Swapping side chains in a nanobody against a YgiT-type zinc finger protein

The target is a bacterial protein annotated as containing a YgiT-type zinc finger domain, and the chain used here may be only one domain of it. The binder is a nanobody, a single antibody domain that reaches its target mainly through three loops, CDR1 to CDR3. Every structure and every outcome below was computed; no experiment has checked any of them.

Target sequence: MSQCHVCGATEFHTEQVSEIFQINGKFYLVEKIPAQVCSRCGEVTFSRETTENIRKMLHGESQPIKSINLDVFAYQ
Starting nanobody: QVQLQESGGGLVQPGGSLRLSCAASGSISSYVETGWYRQPPGKQREWVATINIVGTLLYADSVKGRFAISRDNAKNTVYLQMNDLKPEDTAVYYCNARLSGERSWGQGTQVTVSS

Computed backbone of the complex, before any changes:
């Protein structure tokens, strides 16, 4: 039995969530990640297996489904 | 922290429709996910629908085909169009916005589906 590391609650459920990752200065959005979510405060946790699968995917084992641009501005 | 304010709840007959709104005090488009949860009487809060930062939509199986989530970034507002409402849709509906390790919740709006 585990406790939420933020609020101490013991009830969890599973959701599929989106999250942004940054690797070597580049940003990636990963969708539909299976996650453990605290039923009280909503804290999202990924298993070691899920984290490793994301790492492999982003380091070239998968192709992105689409790409978006990041516009960069200098303050004027 | 964005502040969220739900509106549009009320009493409706089975088969009817309602549109919920969630107004944000700041830029809702900056959040990785925004969406709706609901808490039926005597039950735990359950996920309903999510729209993510690039516009991908997800729905719980129980509402798929009847509910539609949308976002208007210019108005900093997220909507939930609820059609073909059923008594089991009766709940307090909560708006939520999540950015990494941070969630913001609204106060909730009551939806009651009854004859």
């Amino acid at each position: 039995m585990s406790q939420c590391h933020v609020c101490g609650a013991t009830e969890f459920h599973t959701e599929q969530v989106s999250e942004i990752f940054q690797i070597n200065g580049k940003f990636y959005l990963v969708e539909k990640i299976p996650a453990q979510v605290c039923s009280r405060c909503g804290e999202v946790t990924f298993s070691r297996e899920t984290t490793e699968n994301i790492r492999k995917m982003l380091h070239g084992e998968s192709q992105p489904i689409k790409s978006i641009n990041l516009d960069v501005f200098a303050y004027q | 922290q964005v502040q969220l304010q739900e509106s549009g709840g009320g009493l409706v007959q089975p088969g009817g429709s309602l549109r919920l709104s969630c107004a944000a005090s700041g830029s809702i488009s900056s959040y990785v996910e925004t969406g709706w949860y609901r808490q039926p009487p005597g039950k735990q809060r359950e996920w309903v629908a999510t729209i993510n930062i690039v516009g991908t939509l997800l729905y719980a199986d129980s509402v798929k085909g009847r509910f539609a989530i949308s976002r208007d970034n210019a108005k900093n507002t997220v909507y939930l169009q609820m059609n073909d409402l059923k008594p089991e849709d009766t709940a307090v509906y909560y708006c939520n916005a999540r950015l990494s390790g941070e969630r913001s919740w609204g106060q909730g709006t009551q939806v009651t589906v009854s004859s």

Residues are numbered sequentially along each chain. The site on the target was mostly strand: H13 to I20, L29, E31, K32, V37, C38 and G42 to V44, with S39 to C41 and I68 in loops. It mixed acidic residues (E15, E19, E31, E43), basic ones (K32, R40) and greasy ones (V17, I20, L29, V44).

In the starting model, binder V32 and E33 in CDR1 lay against target V17, S18 and I20. In CDR2, N52 hydrogen-bonded to S18 and E31, I53 and V54 covered L29, and L58 rested on K32. In CDR3, R98 formed a salt bridge with E19, and R103 lay on G42. Each candidate below was compared with the parent sequence, meaning the best design so far.

1. Two swaps in CDR3 were made together: R to N at position 98 and R to L at position 103. Next to the parent sequence, this candidate was predicted to bind the target far worse, so the parent stayed. R98 had paired with E19 and hydrogen-bonded to the backbone of S18, while R103 had hydrogen-bonded to the backbone of G42. The model found no placement it could trust for the new pair. Both swaps removed positive charge near an acidic surface, a likely handicap, though their effects cannot be separated.

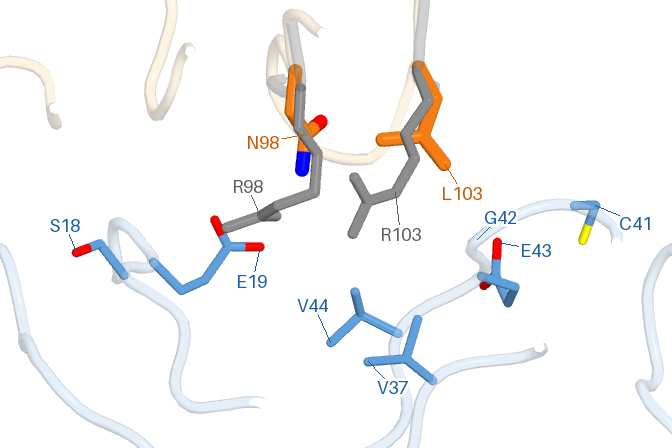
R to N at position 98 and R to L at position 103, laid onto the earlier pose near target S18, E19 and G42; old side chains are gray, new ones orange and target residues blue. Here and below, any dashes link polar atoms that lie close in one sampled model; only those that persist from model to model count as bonds in the text.

2. In CDR2, the swap was L to F at position 58. This change in the binder was computed to strengthen binding to the target, and it was carried forward into the parent sequence. L58 had rested on K32 alone; F58 lay against both E31 and K32. The broader aromatic ring probably covered more of the target's surface than leucine could.

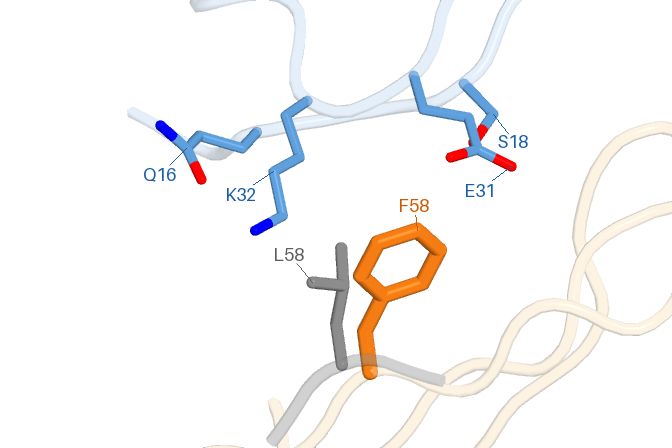
L to F at position 58, with target Q16, S18, E31 and K32.

3. In CDR1, the swap was Y to F at position 31. It likely left complex formation about as it was, and the parent sequence was kept. Neither side chain made a steady contact with the target, which fits the flat result: the hydroxyl that was lost had no partner there. Elsewhere, I53 picked up contact with I20, with no clear benefit.

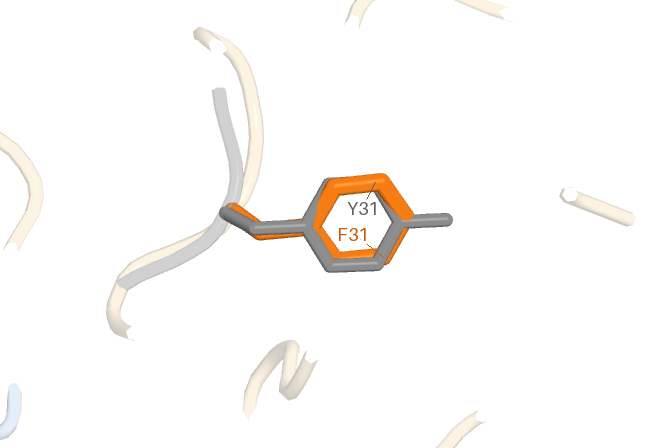
Y to F at position 31, where no target residue is close enough to be drawn.

4. This candidate combined V to Y at position 32 in CDR1 with R to Y at position 103 in CDR3. Had it gone ahead, the parent sequence was expected to remain much the better binder, so nothing changed. V32 had nestled against S18 and I20; R103 had held the backbone of G42 and formed a salt bridge with E15. The model gave no reliable placement for the tyrosines. One plausible cost was the loss of the positive charge facing E15, but the larger side chain at position 32 may have mattered too.

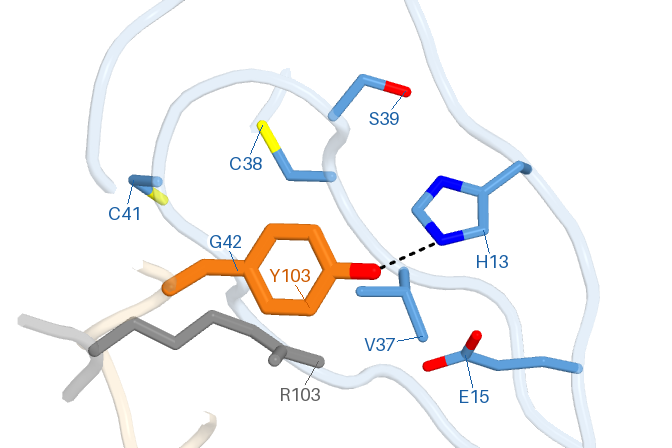
R to Y at position 103, with target E15, C41 and G42 among the residues shown.

5. Two CDR2 swaps came together: N to T at position 52 and F to W at position 58. Next to the parent sequence, the candidate was predicted to bind far worse, and it was dropped. N52 had hydrogen-bonded to both S18 and E31; T52 kept only E31. W58 touched K32 but no longer E31. I53 also lost L29, and R45 lost its hydrogen bond to the backbone of R40, while E33 gained one to S18. The shorter threonine perhaps could not serve both partners, though this pairing left the blame shared.

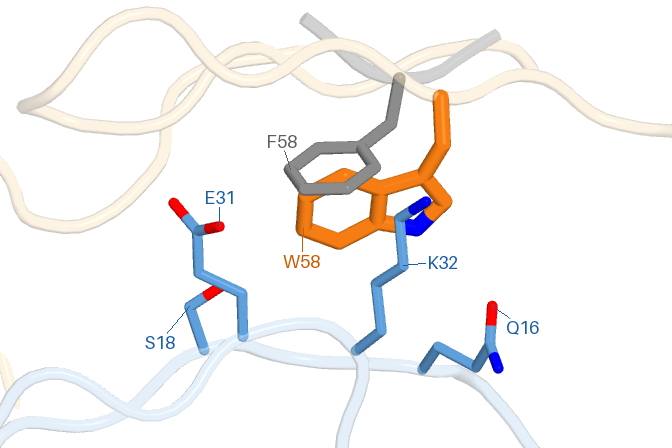
F to W at position 58, with target Q16, S18, E31 and K32.

6. I to F at position 53 in CDR2 was paired with S to L at position 100 in CDR3. Together these changes in the binder were computed to weaken binding to the target severely, and the parent sequence stood. F53 actually reached more greasy surface, adding I20 and I68 to the L29 that I53 had covered. Position 100 stayed at the fringe, near E19, with either residue. The contacts do not explain so large a loss.

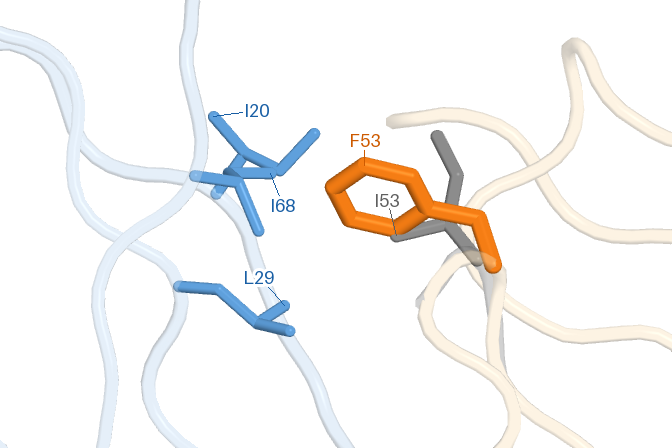
I to F at position 53, with target I20, L29 and I68.

7. Neighboring CDR2 positions changed here: L to T at position 57 and F to L at position 58. The pair likely disfavored complex formation, and the parent sequence was retained. Position 57 had no steady contact before or after. L58 gave up E31, touching Q16 and K32 instead. W47 gained E15, but R45 lost the backbone of R40. Since the second swap simply undid the gain of candidate 2, a loss was to be expected from it alone; what T57 added is unknown.

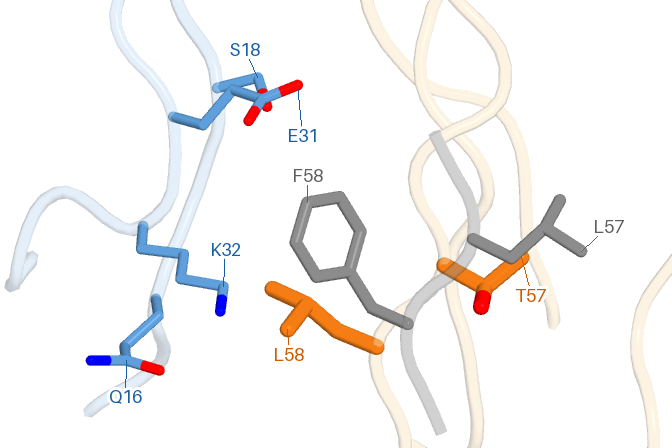
L to T at position 57 and F to L at position 58, with target Q16, S18, E31 and K32.

8. The lone swap was N to F at position 52 in CDR2. If it had gone ahead, the parent sequence was predicted to be by far the better binder, so F52 was not kept. N52 had hydrogen-bonded to S18 and E31 and lain against S18. With F52 the model reached no dependable placement. Phenylalanine's side chain cannot hydrogen-bond as asparagine's does, and it is bulkier, which probably suited this polar spot badly.

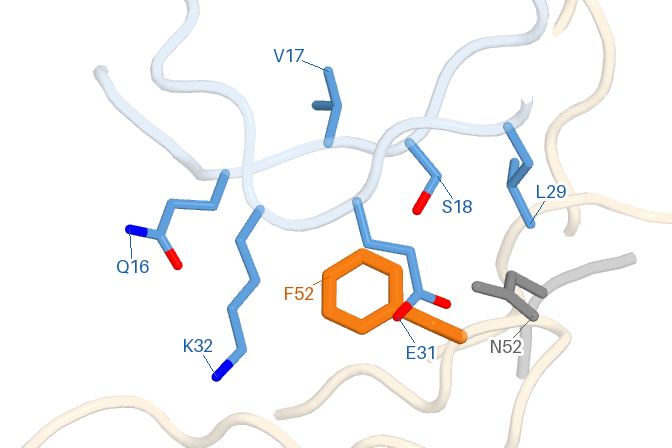
N to F at position 52, with target S18, L29, E31 and K32 among the residues shown.

9. The swap was F to W at position 58 in CDR2, this time alone. Next to the parent sequence, the candidate was predicted to bind the target worse, and F58 remained. W58 kept K32 and hydrogen-bonded to the backbone of Q16, but let go of E31; E33 also gained a hydrogen bond to S18. Tryptophan's extra size was possibly a poor fit. The loss was milder than in candidate 5, hinting that T52 had added harm of its own there.

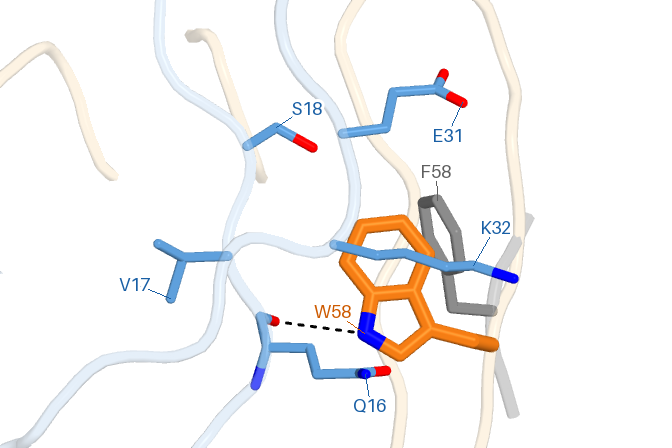
F to W at position 58, with target Q16, S18, E31 and K32 among the residues shown.

10. Two CDR2 swaps were joined: N to T at position 52 and F to N at position 58. In the binder, they were computed to weaken binding to the target greatly, leaving the parent sequence in place. T52 again kept E31 and lost S18. N58 merely grazed K32, where F58 had covered both E31 and K32. E33 also sat near E15, an unhelpful meeting of like charges. A small polar side chain at position 58 probably offered too little surface, but the swaps were not tested apart.

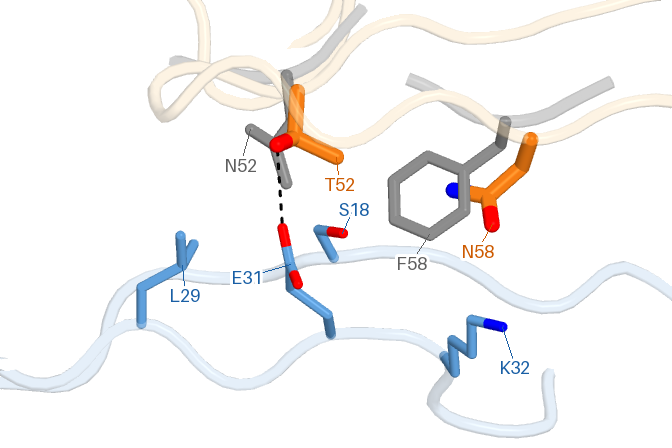
N to T at position 52 and F to N at position 58, with target S18, L29, E31 and K32.

11. V to I at position 32 in CDR1 accompanied F to L at position 58 in CDR2. The combination likely disfavored complex formation, so the parent sequence held. I32 kept S18 and I20 and added E19, while L58 traded E31 for Q16. Q44, W47 and S100 also gained contacts, with E11, E15 and E19 respectively. Losing the aromatic ring at position 58 is the likeliest cost, as in candidate 2 read backward; I32 did not visibly make up for it.

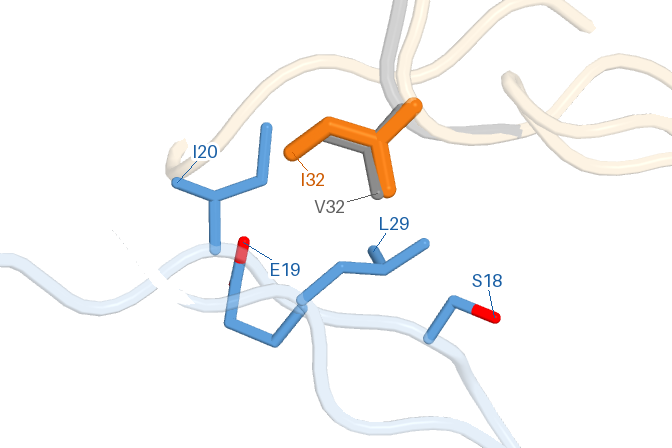
V to I at position 32, with target S18, E19, I20 and L29.

12. Here T to M at position 34 in CDR1 joined F to L at position 58 in CDR2. Had this candidate gone ahead, the parent sequence was expected to be the better binder, and it was kept. Position 34 made no steady contact with either residue. L58 retained K32 but lost E31, while W47 gained E15 and W105 gained C41. The smaller, non-aromatic side chain at position 58 again offers a sufficient reason, with M34's share unknown.

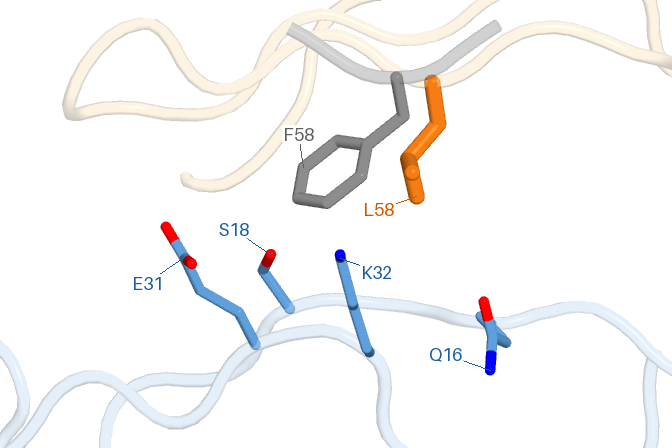
F to L at position 58, with target Q16, S18, E31 and K32.

13. I to S at position 53 in CDR2 was combined with S to Q at position 100 in CDR3. Next to the parent sequence, this candidate was predicted to bind the target better, and both swaps were carried forward. I53 had lain against L29; S53 hydrogen-bonded to S18 instead. Q100 only brushed I20. The whole binder shifted: Y31 took over L29 and Y37 reached S39 and R40, while V32 and E33 lost some contacts. Serine's small, polar side chain may have allowed this arrangement, but Q100 was never tested alone.

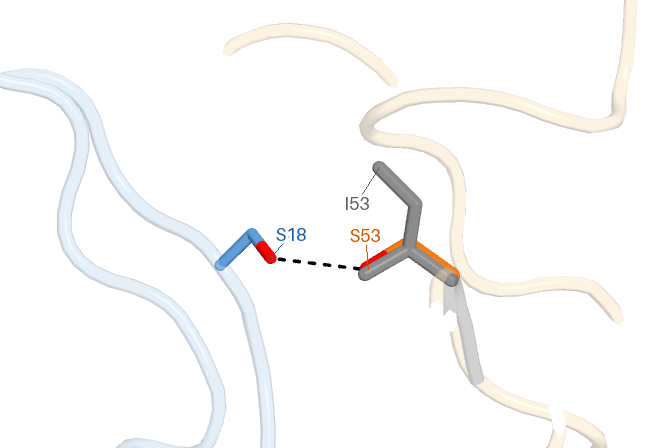
I to S at position 53, with the old binder laid onto the new pose, and target S18.

14. The swaps were Y to L at position 31 in CDR1 and R to Y at position 98 in CDR3. Together in the binder, they were computed to leave binding to the target about as it was, and the parent sequence was kept. L31 held L29 and added I20. Y98 gave up the salt bridge with E19 but kept a hydrogen bond to it, along with contact with V44. Y37 and Q100 gained contacts too. Tyrosine's polar hydroxyl and ring may have partly stood in for arginine, though L31 could have masked a cost.

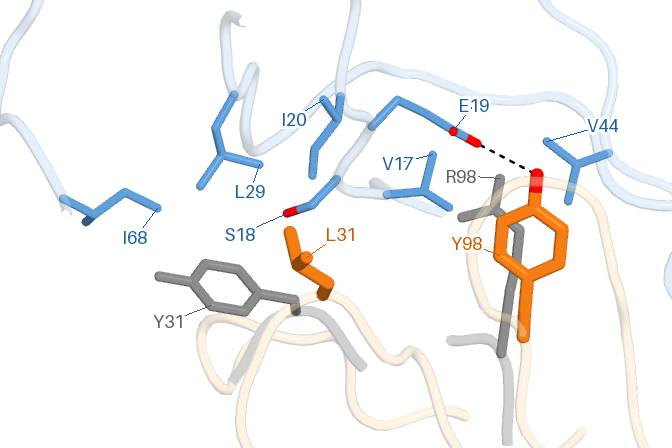
Y to L at position 31 and R to Y at position 98, with target E19, I20, L29 and V44 among the residues shown.

15. In CDR2, V to A at position 54 was paired with F to L at position 58. The pair likely disfavored complex formation, and the parent sequence stayed. In the shifted pose, V54 had touched E31 and K32, and F58 had covered E15 and Q16. A54 kept only K32, and L58 only E15. Both new side chains were smaller, so less covered surface is a fair inference, without saying which swap cost more.

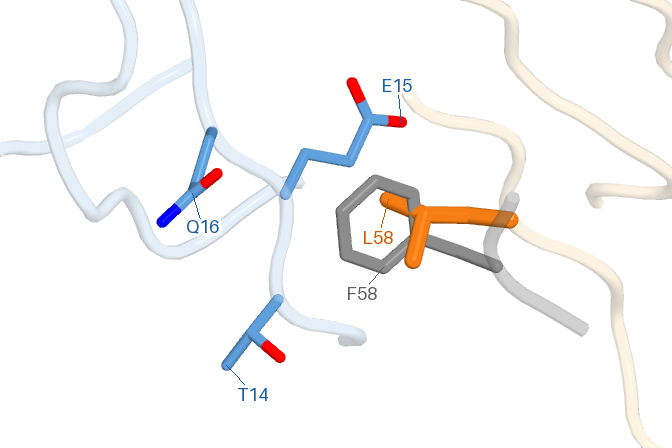
F to L at position 58, with target T14, E15 and Q16.

16. N to D at position 52 in CDR2 came with R to T at position 98 in CDR3. If these had gone ahead, the parent sequence was predicted to be much the better binder, so they were rejected. N52 had hydrogen-bonded to the backbone of Q16, which D52 barely met. R98 had held E19, the backbone of S18 and V44; T98 held nothing steadily. Loss of the positive charge opposite E19 probably hurt, but D52's part is unresolved.

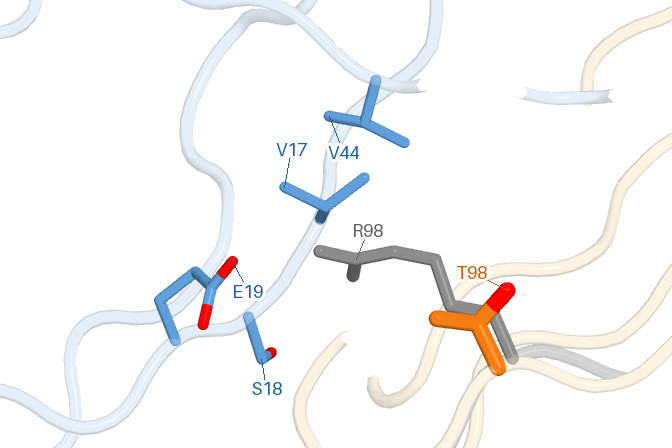
R to T at position 98, with target V17, S18, E19 and V44.

17. This candidate joined S to V at position 53 in CDR2 and G to E at position 101 in CDR3. Next to the parent sequence, it was predicted to bind the target worse, and it was set aside. V53 lost the hydrogen bond to S18 and lay against L29. The pose moved again: V32 regained S18, E19 and I20, while Y31 and Y37 lost their newer contacts. E101 sat at the edge near E43 and V44, where like charges may have been unwelcome. Neither swap can be singled out.

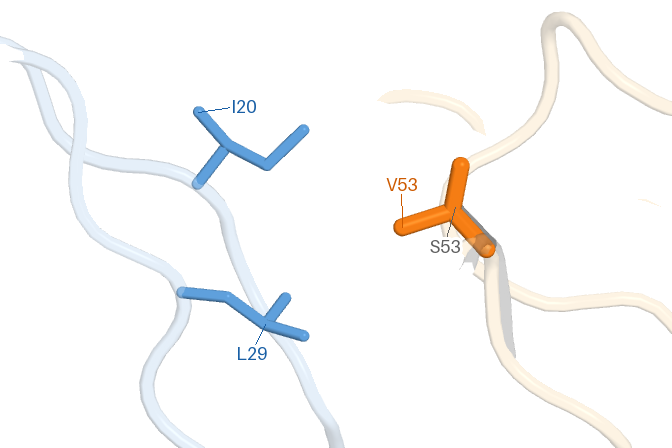
S to V at position 53, with the old binder laid onto the new pose, and target I20 and L29.

18. E to Q at position 33 in CDR1 was combined with F to Y at position 58 in CDR2. In the binder, these swaps were computed to leave binding to the target about unchanged, so the parent sequence was retained. Q33 kept V17 but lost the backbone of S18, as did R98. Y58 kept E15 and added a hydrogen bond to the backbone of Q16. Tyrosine preserved the aromatic ring, perhaps helping to balance the losses.

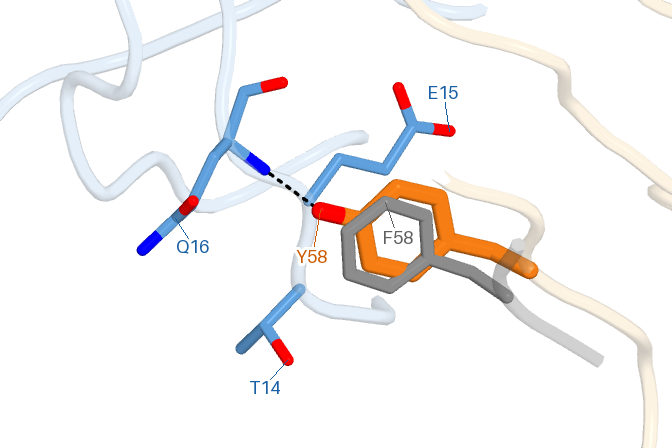
F to Y at position 58, with target T14, E15 and Q16.

The overall best was therefore candidate 13, which carried F58, S53 and Q100. It was predicted to bind far better than the starting nanobody, and its modelled interface was confident.

Final nanobody: QVQLQESGGGLVQPGGSLRLSCAASGSISSYVETGWYRQPPGKQREWVATINSVGTLFYADSVKGRFAISRDNAKNTVYLQMNDLKPEDTAVYYCNARLQGERSWGQGTQVTVSS

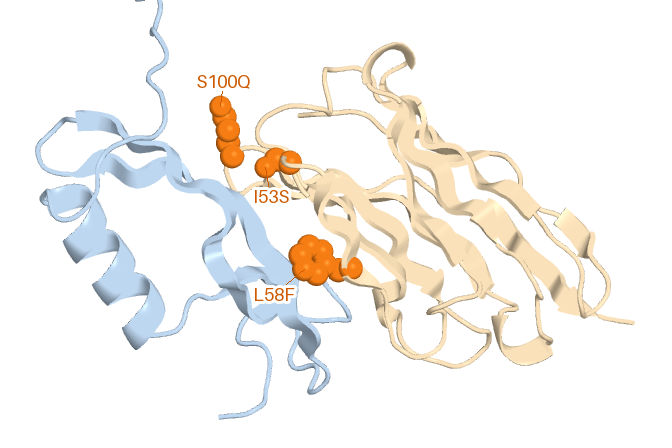
The whole final complex, with the target pale blue, the binder pale orange and the side chains that differ from the start as orange spheres.

What does this target want from a binder? The predictions favor a medium-sized aromatic side chain at position 58, lying over E15 and Q16 in the final pose. F was best supported, Y was tolerated alongside Q33, and L, W and N all accompanied losses. Position 52 calls for N, which hydrogen-bonds to the backbone of Q16. F there was strongly disfavored on its own, and T and D appeared only in poor combinations.

At position 53, small, polar S looks preferable to greasy I, V or F, although each comparison included a second swap. At position 98, R suits acidic E19; Y may substitute, while N and T came with large losses. R at position 103 is worth keeping for the backbone of G42, since both replacements tried there failed badly in company. Y31 lies on L29 but seems replaceable. Framework residues also help: Y37, Q44 and R45 meet R40, W47 meets H13 and S39, and W105 meets C41.

What the predictions advise against is stripping positive charge from the CDR3 arginines, putting a bulky greasy group at position 52, or judging a swap by added contact alone. F53 touched more of the target, yet its candidate fared far worse.